# Changing a nanobody against the iron-sulfur cluster assembly enzyme ISCU

Target, ISCU: VIEHYESPRNVGSLDKNDDNVGTGIVGAPACGDVMKLQVKVDENGRIIDAKFKTFGCASAIASSSLATEWVKGKMVNEAGAIKNQQIADELKLPPVKLHCSMLAEDAIQAALNDLKTKQKKKSTPK

Starting nanobody, numbered sequentially along the chain: QVKLEESGGGLVQAGGSLRLSCAASGSTSSIFDMGWFRQAPGKEREFVADIQLGRGRTYYADSVKGRFTIYRDNYKNTVYLQMNSLKPEDTAVYYCNAWDTGGLKVYWGQGTQVTVSS

Backbone model:
């Protein structure tokens, strides 16, 4: 828990052009936070890698770090069920920082939507 | 295996409305979302709308925002596309699809024709 504030995990990037990588970029204009979260899936729909880059406060970075750790190893539908309240509870976010957990949830959802779009395009005939 | 059955297509005058339905049957427990693409003659199949079955999040193509509404029923394995203010450029075969994340597979329906006359 505390290590997500001090030593964030999964900082980096994945190839956004890989059909098996989903990329979510979301922002919170009120605080200036921008979060990029990426997931990579195997052929069975299991998330085998996750990376983030976040520009924002320590709580936003910690939320990104936890989110990427939690989605690794999950099936897409399990990752899609993660709620901001779970992130906020795990990190003990104060009320003024709850938007950081909401941003992390939104980033997961955006990444899964990007993956879905790529999968549907791959399956359509030209 | 998942089977998708579309219904509700037809001929309608410009400005009119239609509601498309898509029912999913078979091994449906891991379907993450369902949605619609359309294909006009001589064009590539294009995204129209989809809905995430668990959370209810919806996504729309810019060309249909404000006119089309996607929603699901209580069984969550049937989705509807309410198409209002139809235009001749909406004329296309509309294909239902489902994204099954248990095997990372996309299922497609056989399509239903929508024709909007001027």
């Amino acid at each position: 828990v505390i290590e997500h504030y001090e030593s964030p995990r999964n900082v980096g990037s994945l190839d956004k052009n890989d059909d098996n990588v989903g990329t979510g970029i979301v922002g919170a204009p009120a605080c200036g936070d921008v979060m990029k979260l990426q997931v990579k899936v195997d052929e069975n729909g299991r998330i085998i890698d996750a990376k983030f880059k976040t520009f924002g406060c320590a709580s936003a970075i910690a939320s990104s770090s936890l989110a990427t750790e939690w989605v690794k190893g999950k099936m897409v539908n399990e990752a899609g069920a993660i709620k901001n309240q779970q992130i906020a509870d795990e990190l003990k976010l104060p009320p003024v920082k709850l938007h950081c957990s909401m941003l992390a949830e939104d980033a997961i959802q955006a990444a899964l939507n990007d993956l879905k779009t790529k999968q549907k395009k791959k399956s359509t005939p030209k | 295996q998942v089977k998708l059955e579309e219904s509700g297509g037809g001929l309608v005058q410009a400005g009119g409305s239609l509601r498309l339905s898509c029912a999913a049957s078979g091994s449906t427990s891991s379907i993450f979302d369902m949605g619609w693409f359309r294909q006009a003659p001589g064009k590539e199949r294009e995204f129209v709308a989809d809905i995430q079955l668990g959370r209810g999040r919806t996504y729309y193509a810019d060309s249909v925002k404000g006119r089309f509404t996607i929603y699901r029923d209580n069984y969550k394995n049937t989705v509807y596309l309410q198409m209002n203010s139809l235009k001749p450029e909406d004329t296309a075969v509309y294909y239902c699809n489902a994204w099954d994340t248990g095997g990372l597979k996309v299922y497609w329906g056989q399509g239903t024709q929508v024709t909007v006359s001027s």

All structures and binding outcomes here are computed predictions rather than measurements.

## Step 1: Y59F

Evaluate Y59F: is the result a better, worse or equivalent binder?

Prediction: A worse binder. Y59, in the nanobody's CDR2, rests against target N113, and phenylalanine does the same. The contacts leave the loss unexplained, though the missing hydroxyl may suit this polar surface. The starting design remains the parent.

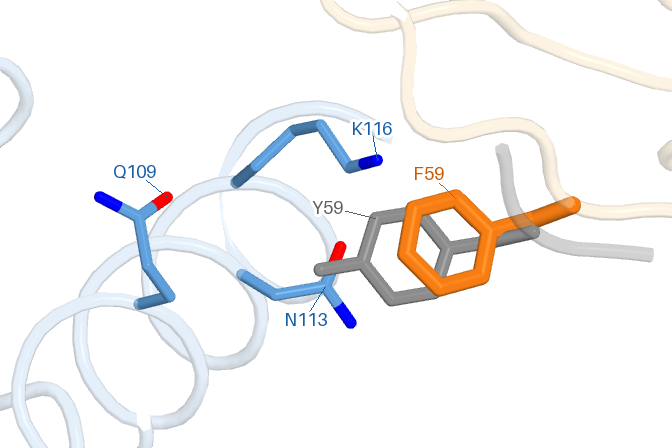
Y59F near target Q109, N113 and K116, with the old side chain gray, the new one orange and target residues blue. These views use one predicted model apiece and draw its polar contacts as dashes; the text counts only contacts that most of the models share.

## Step 2: G103A

Would G103A help or hurt the interaction with the target?

Prediction: It would hurt. G103 in CDR3 only grazes the target loop at E43 and N44, yet the alanine variant cannot be placed reliably. Glycine may permit a backbone turn that alanine resists. The parent keeps G103.

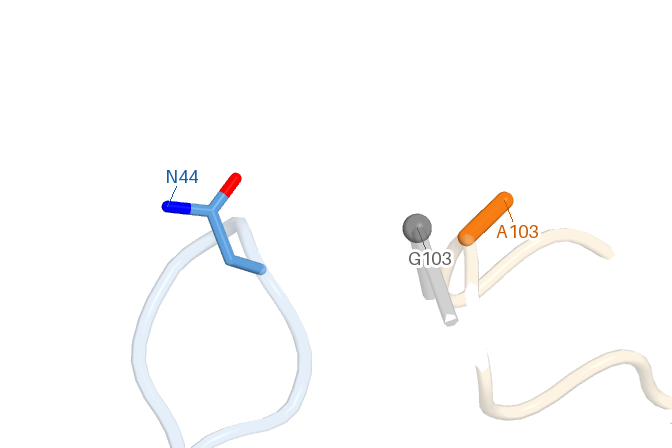
G103A beside target N44.

## Step 3: Q52N, G54V and G103A

Do Q52N, G54V and G103A together raise, lower or preserve binding?

Prediction: They lower it sharply. In the parent's CDR2, Q52 hydrogen-bonds to target Q109, while G54 has no lasting contact. The variant has no dependable binding pose. G103A is unfavorable alone, but the further drop cannot be assigned to either CDR2 change. None is kept.

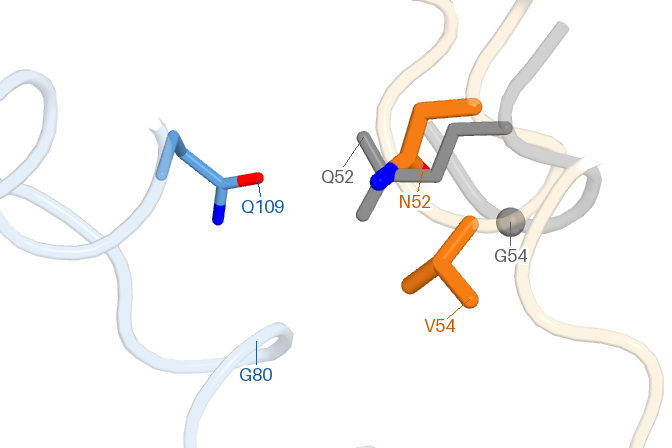
Q52N and G54V with target G80 and Q109.

## Step 4: F32I, D33F and L104I

Would the variant with F32I, D33F and L104I bind better or worse than the parent?

Prediction: Far worse, with no reliable placement on ISCU. In the parent's CDR1, F32 lies against target N77, and D33 forms salt bridges with target K116 and K120. L104 in CDR3 meets target V41 and G45. Removing the charge that faces the lysines is a plausible cause, but this step does not isolate it. The parent stands.

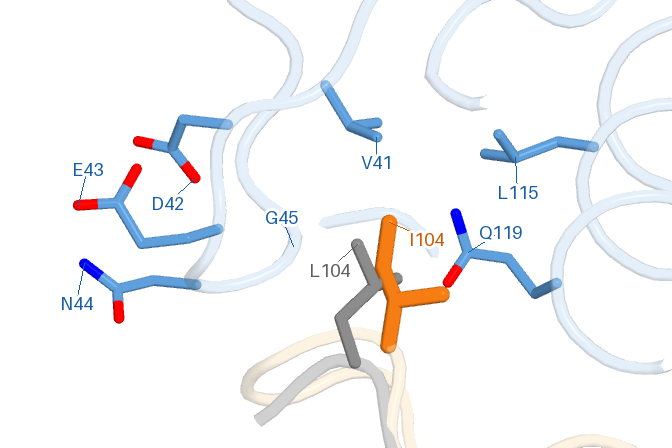
L104I, overlaid on the parent's pose, near target V41, G45, L115 and Q119.

## Step 5: G54V

Is binding to the target enhanced by G54V alone?

Prediction: No, it is essentially unaltered. Neither glycine nor valine makes a consistent target contact from this CDR2 position, so the added side chain apparently contributes little. The parent keeps G54.

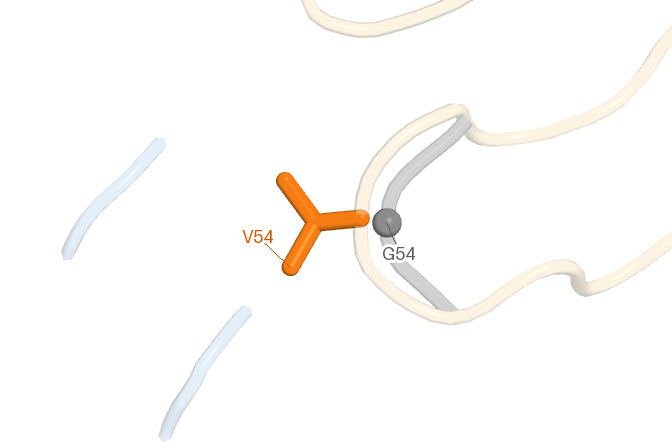
G54V, with no target residue close enough to draw.

## Step 6: G102N

Is G102N a good or a bad idea for binding?

Prediction: Neither; binding holds steady. G102 in CDR3 brushes target N44 and M75, and asparagine brushes only N44. Binder F32 gains contact with target L112, without an overall benefit. The change is not adopted.

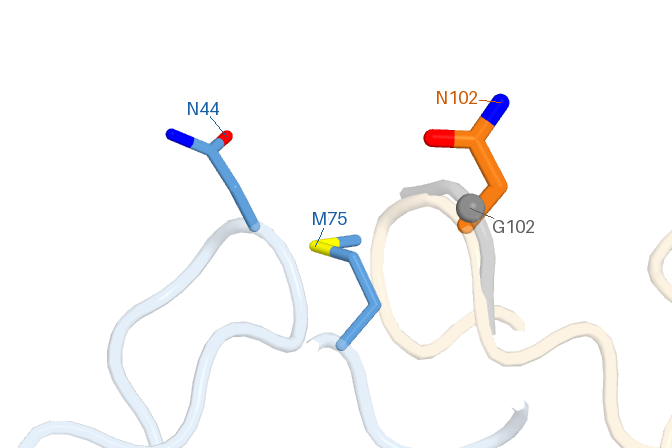
G102N beside target N44 and M75.

## Step 7: R57S, W99E and G102Q

Evaluate R57S, W99E and G102Q together: better, worse or equivalent?

Prediction: A much worse binder, whose pose is uncertain. The parent's R57, in CDR2, forms a salt bridge with target D106 and leans on Q109. In CDR3, W99 nestles among target V76, L115, K116 and Q119, while G102 is peripheral. Replacing a broad aromatic ring with a charged group is probably costly on that partly nonpolar patch, but the lost arginine could matter too. All are discarded.

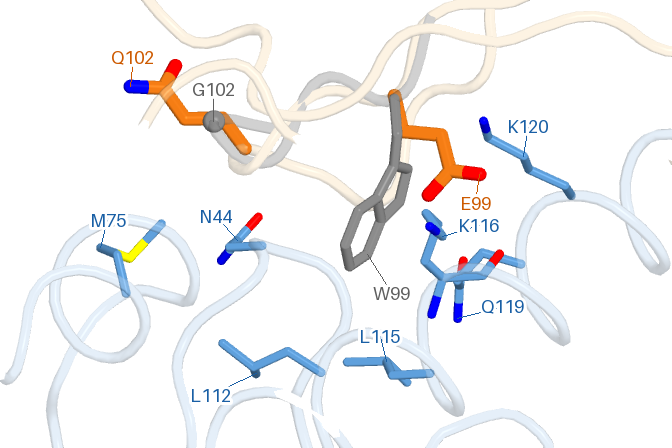
W99E and G102Q, overlaid on the parent's pose, near target N44, M75, L115, K116 and Q119.

## Step 8: Q52N, R55G and T101S

Would Q52N, R55G and T101S together help or hurt the interaction?

Prediction: They would help. In CDR2, the shorter N52 hydrogen-bonds to target K116, where Q52 reached Q109. R55G gives up a salt bridge with target E105 and packing against K83, but also removes a positive charge from beside that lysine. In CDR3, S101 keeps threonine's contact with target V76 and adds a hydrogen bond to N77.

CDR1 also engages more fully: binder S30 makes a backbone hydrogen bond to target N77, and F32 gains contact with target L112 and K116. Less repulsion and a closer fit may both contribute, though no single change can take the credit. This variant becomes the parent.

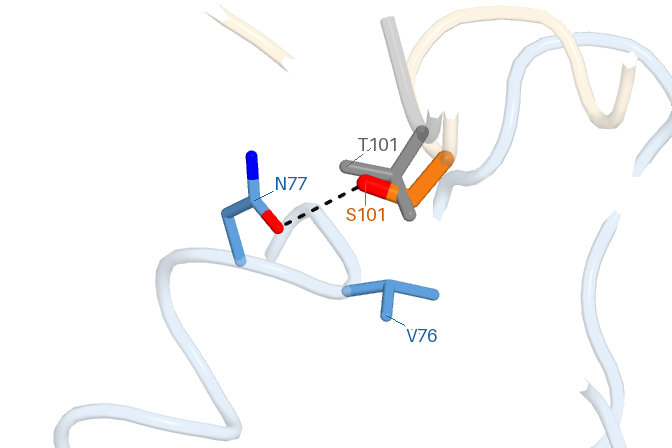
T101S beside target V76 and N77.

## Step 9: Y59Q

Does Y59Q raise, lower or preserve binding?

Prediction: It lowers it greatly. Glutamine hydrogen-bonds to target N113, where tyrosine packed. Elsewhere, binder S30 loses its bond to target N77, and binder F32 and N52 lose their contacts with target K116. Since phenylalanine also fares worse, the position seems to favor the ring and hydroxyl together. Y59 stays.

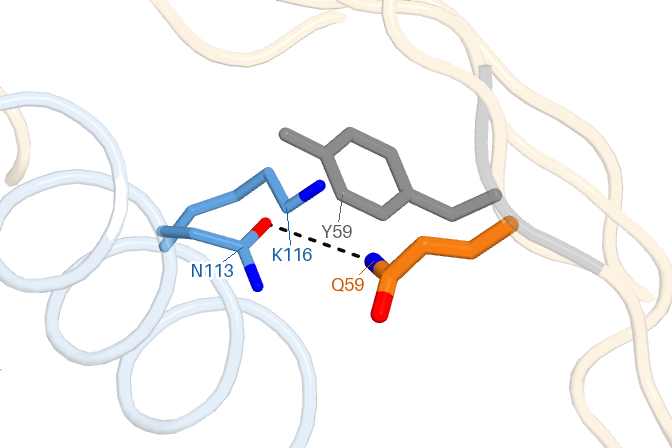
Y59Q near target N113 and K116.

## Step 10: S30T

Would the S30T variant bind better or worse than the parent?

Prediction: About the same. This CDR1 residue bonds to target N77 through the backbone, and threonine preserves that bond, which probably explains why its extra methyl matters little. The parent keeps S30.

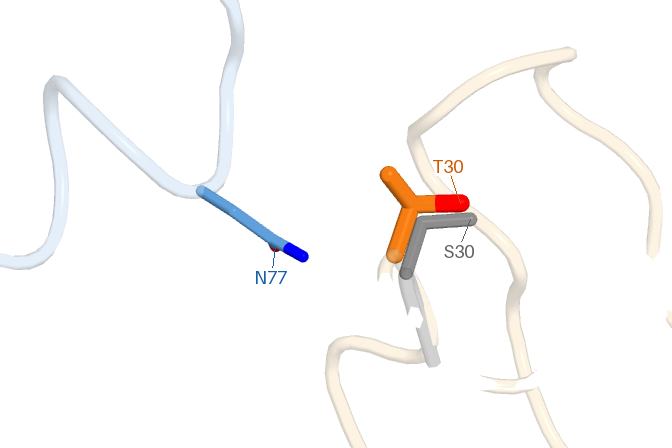
S30T beside target N77.

## Step 11: F32R, G102Y and L104Y

Is binding enhanced by combining F32R, G102Y and L104Y?

Prediction: No, it is diminished. R32 hydrogen-bonds to target Q109, replacing phenylalanine's packing against V76, L112 and K116. Y102, like glycine, makes only glancing contact. Where L104 meets target E43 and G45, Y104 spreads over V41, N44, G45, V76 and Q119, with a backbone hydrogen bond to Q119. Binder W99 also bonds to target Q119.

However, the S30 bond to target N77, the N52 bond to target K116 and the D33 salt bridge to target K120 all disappear. These losses may outweigh the CDR3 gains, though the responsible change is unclear. The parent stands.

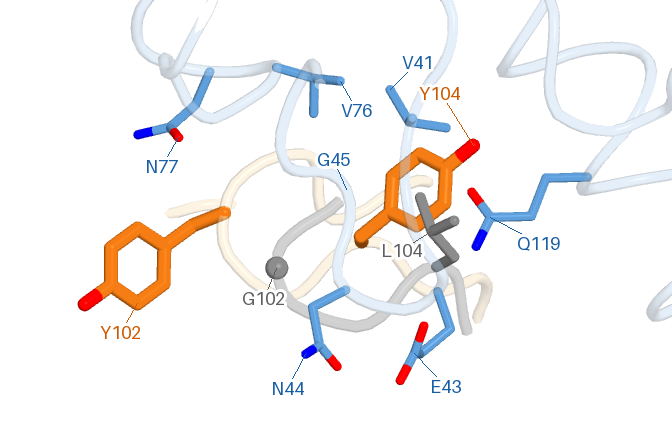
L104Y and G102Y near target V41, N44, G45, V76, N77 and Q119.

## Step 12: L104F

Is L104F a good or a bad idea for binding?

Prediction: A bad idea; binding drops steeply. Leucine fits against target E43 and G45, whereas the phenylalanine variant finds no convincing pose. A rigid ring may fit poorly here, but size alone is an incomplete explanation, since the variant containing Y104 retains a pose. L104 stays.

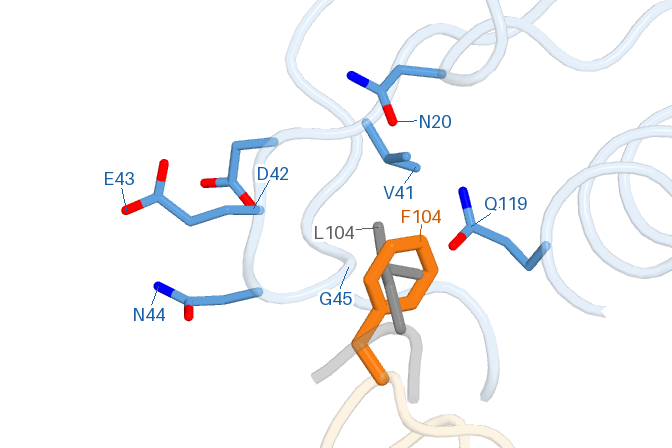
L104F near target V41, E43, N44, G45 and Q119.

## Step 13: D33Q

Evaluate D33Q: better, worse or equivalent?

Prediction: A far worse binder, with no trustworthy pose. The parent's D33 lies against target K116 and forms a salt bridge with K120. Glutamine is polar but longer and neutral. Together with the earlier variant containing D33F, this suggests that the lysines favor a compact negative partner. D33 is retained.

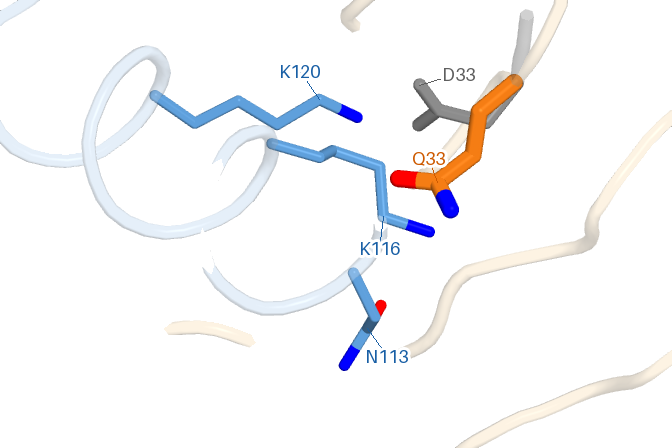
D33Q, overlaid on the parent's pose, near target N113, K116 and K120.

## Step 14: F32A

Would F32A help or hurt the interaction?

Prediction: It would hurt. The F32 ring covers target V76, L112 and K116, while alanine only skims N77. Hydrogen bonds from binder S30 and S101 to target N77 vanish, as does the one from N52 to target K116. The ring appears both to cover nonpolar surface and to steady the surrounding loops. F32 stays.

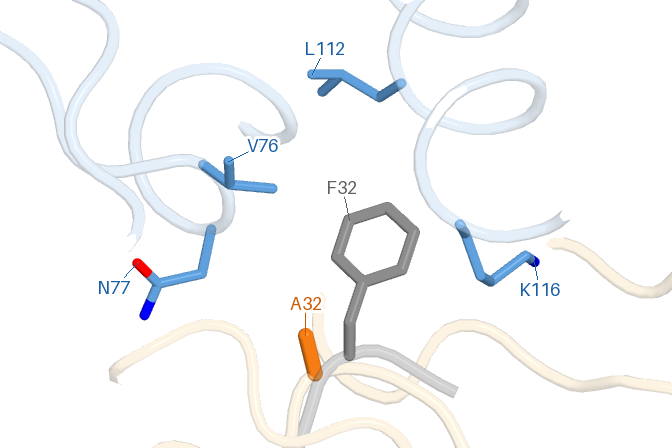
F32A near target V76, N77, L112 and K116.

## Step 15: R57P, L104R and V106Y

Do R57P, L104R and V106Y together raise, lower or preserve binding?

Prediction: They lower it severely, leaving the pose unresolved. The parent's R57 pairs with target E105 and D106 and rests on Q109. In CDR3, L104 meets target E43 and G45, and V106 sits against target Q119, K120 and S123. Proline removes a complementary charge and restricts the backbone, while arginine and tyrosine may crowd CDR3. Their effects cannot be separated, and none is kept.

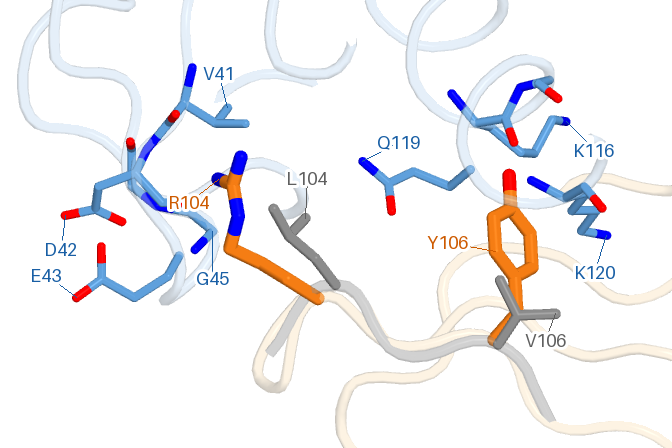
V106Y and L104R, overlaid on the parent's pose, near target V41, E43, G45, Q119 and K120.

## Step 16: G54V

Would G54V, made in the current parent, give better or worse binding?

Prediction: Better binding. G54 has no stable contact, but valine now packs against the target helix at N77, G80 and A81, where small residues leave room for it. Binder I31 gains a backbone hydrogen bond to target N77, while framework W108 loses packing against target S123. The same change is neutral in step 5, so the changes from step 8 probably bring this position within reach of ISCU. G54V is kept.

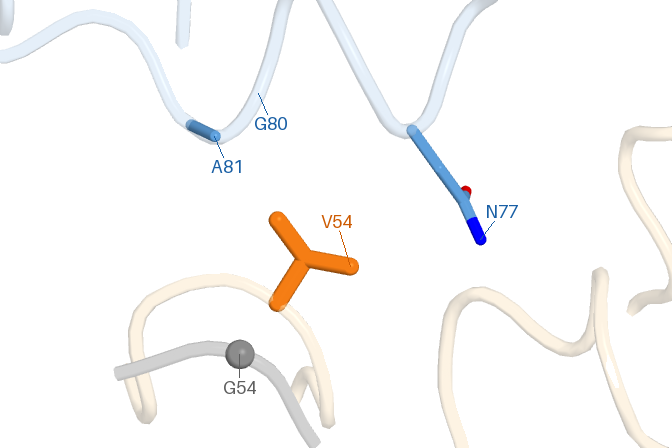
G54V with target N77, G80 and A81.

## The resulting design

The best design carries Q52N, G54V, R55G and T101S. It is predicted to bind far better than the starting nanobody, with moderate confidence in the modelled interface.

Final sequence: QVKLEESGGGLVQAGGSLRLSCAASGSTSSIFDMGWFRQAPGKEREFVADINLVGGRTYYADSVKGRFTIYRDNYKNTVYLQMNSLKPEDTAVYYCNAWDSGGLKVYWGQGTQVTVSS

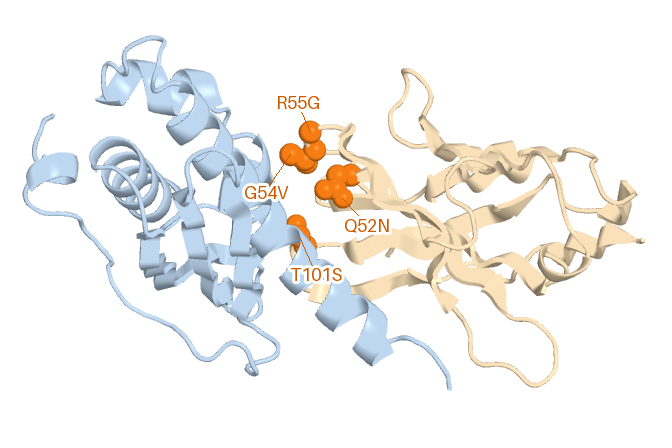
The whole final complex, with ISCU pale blue, the nanobody pale orange and side chains that differ from the start as orange spheres.

## What the predictions favor against ISCU

The models favor negative charge facing target K116 and K120, supplied by binder D33 and D50. Aromatic F32 and W99 cover the patch around target V76, L112 and L115, and tyrosine is preferred at binder position 59, beside target N113. Binder R57 complements target E105 and D106, although it is never changed alone.

Short polar N52 and S101, bonding to target K116 and N77, are favored as a set with G55, which leaves no positive side chain there to face target K83. In that setting, a compact nonpolar valine at binder position 54 suits target G80 and A81.

The predictions argue against neutralizing D33, shrinking F32, or replacing Y59, G103 or L104 with the residues tried. Binder positions 30 and 102 tolerate modest polar replacements without gain. A new contact appears to help only when the interactions around it largely survive.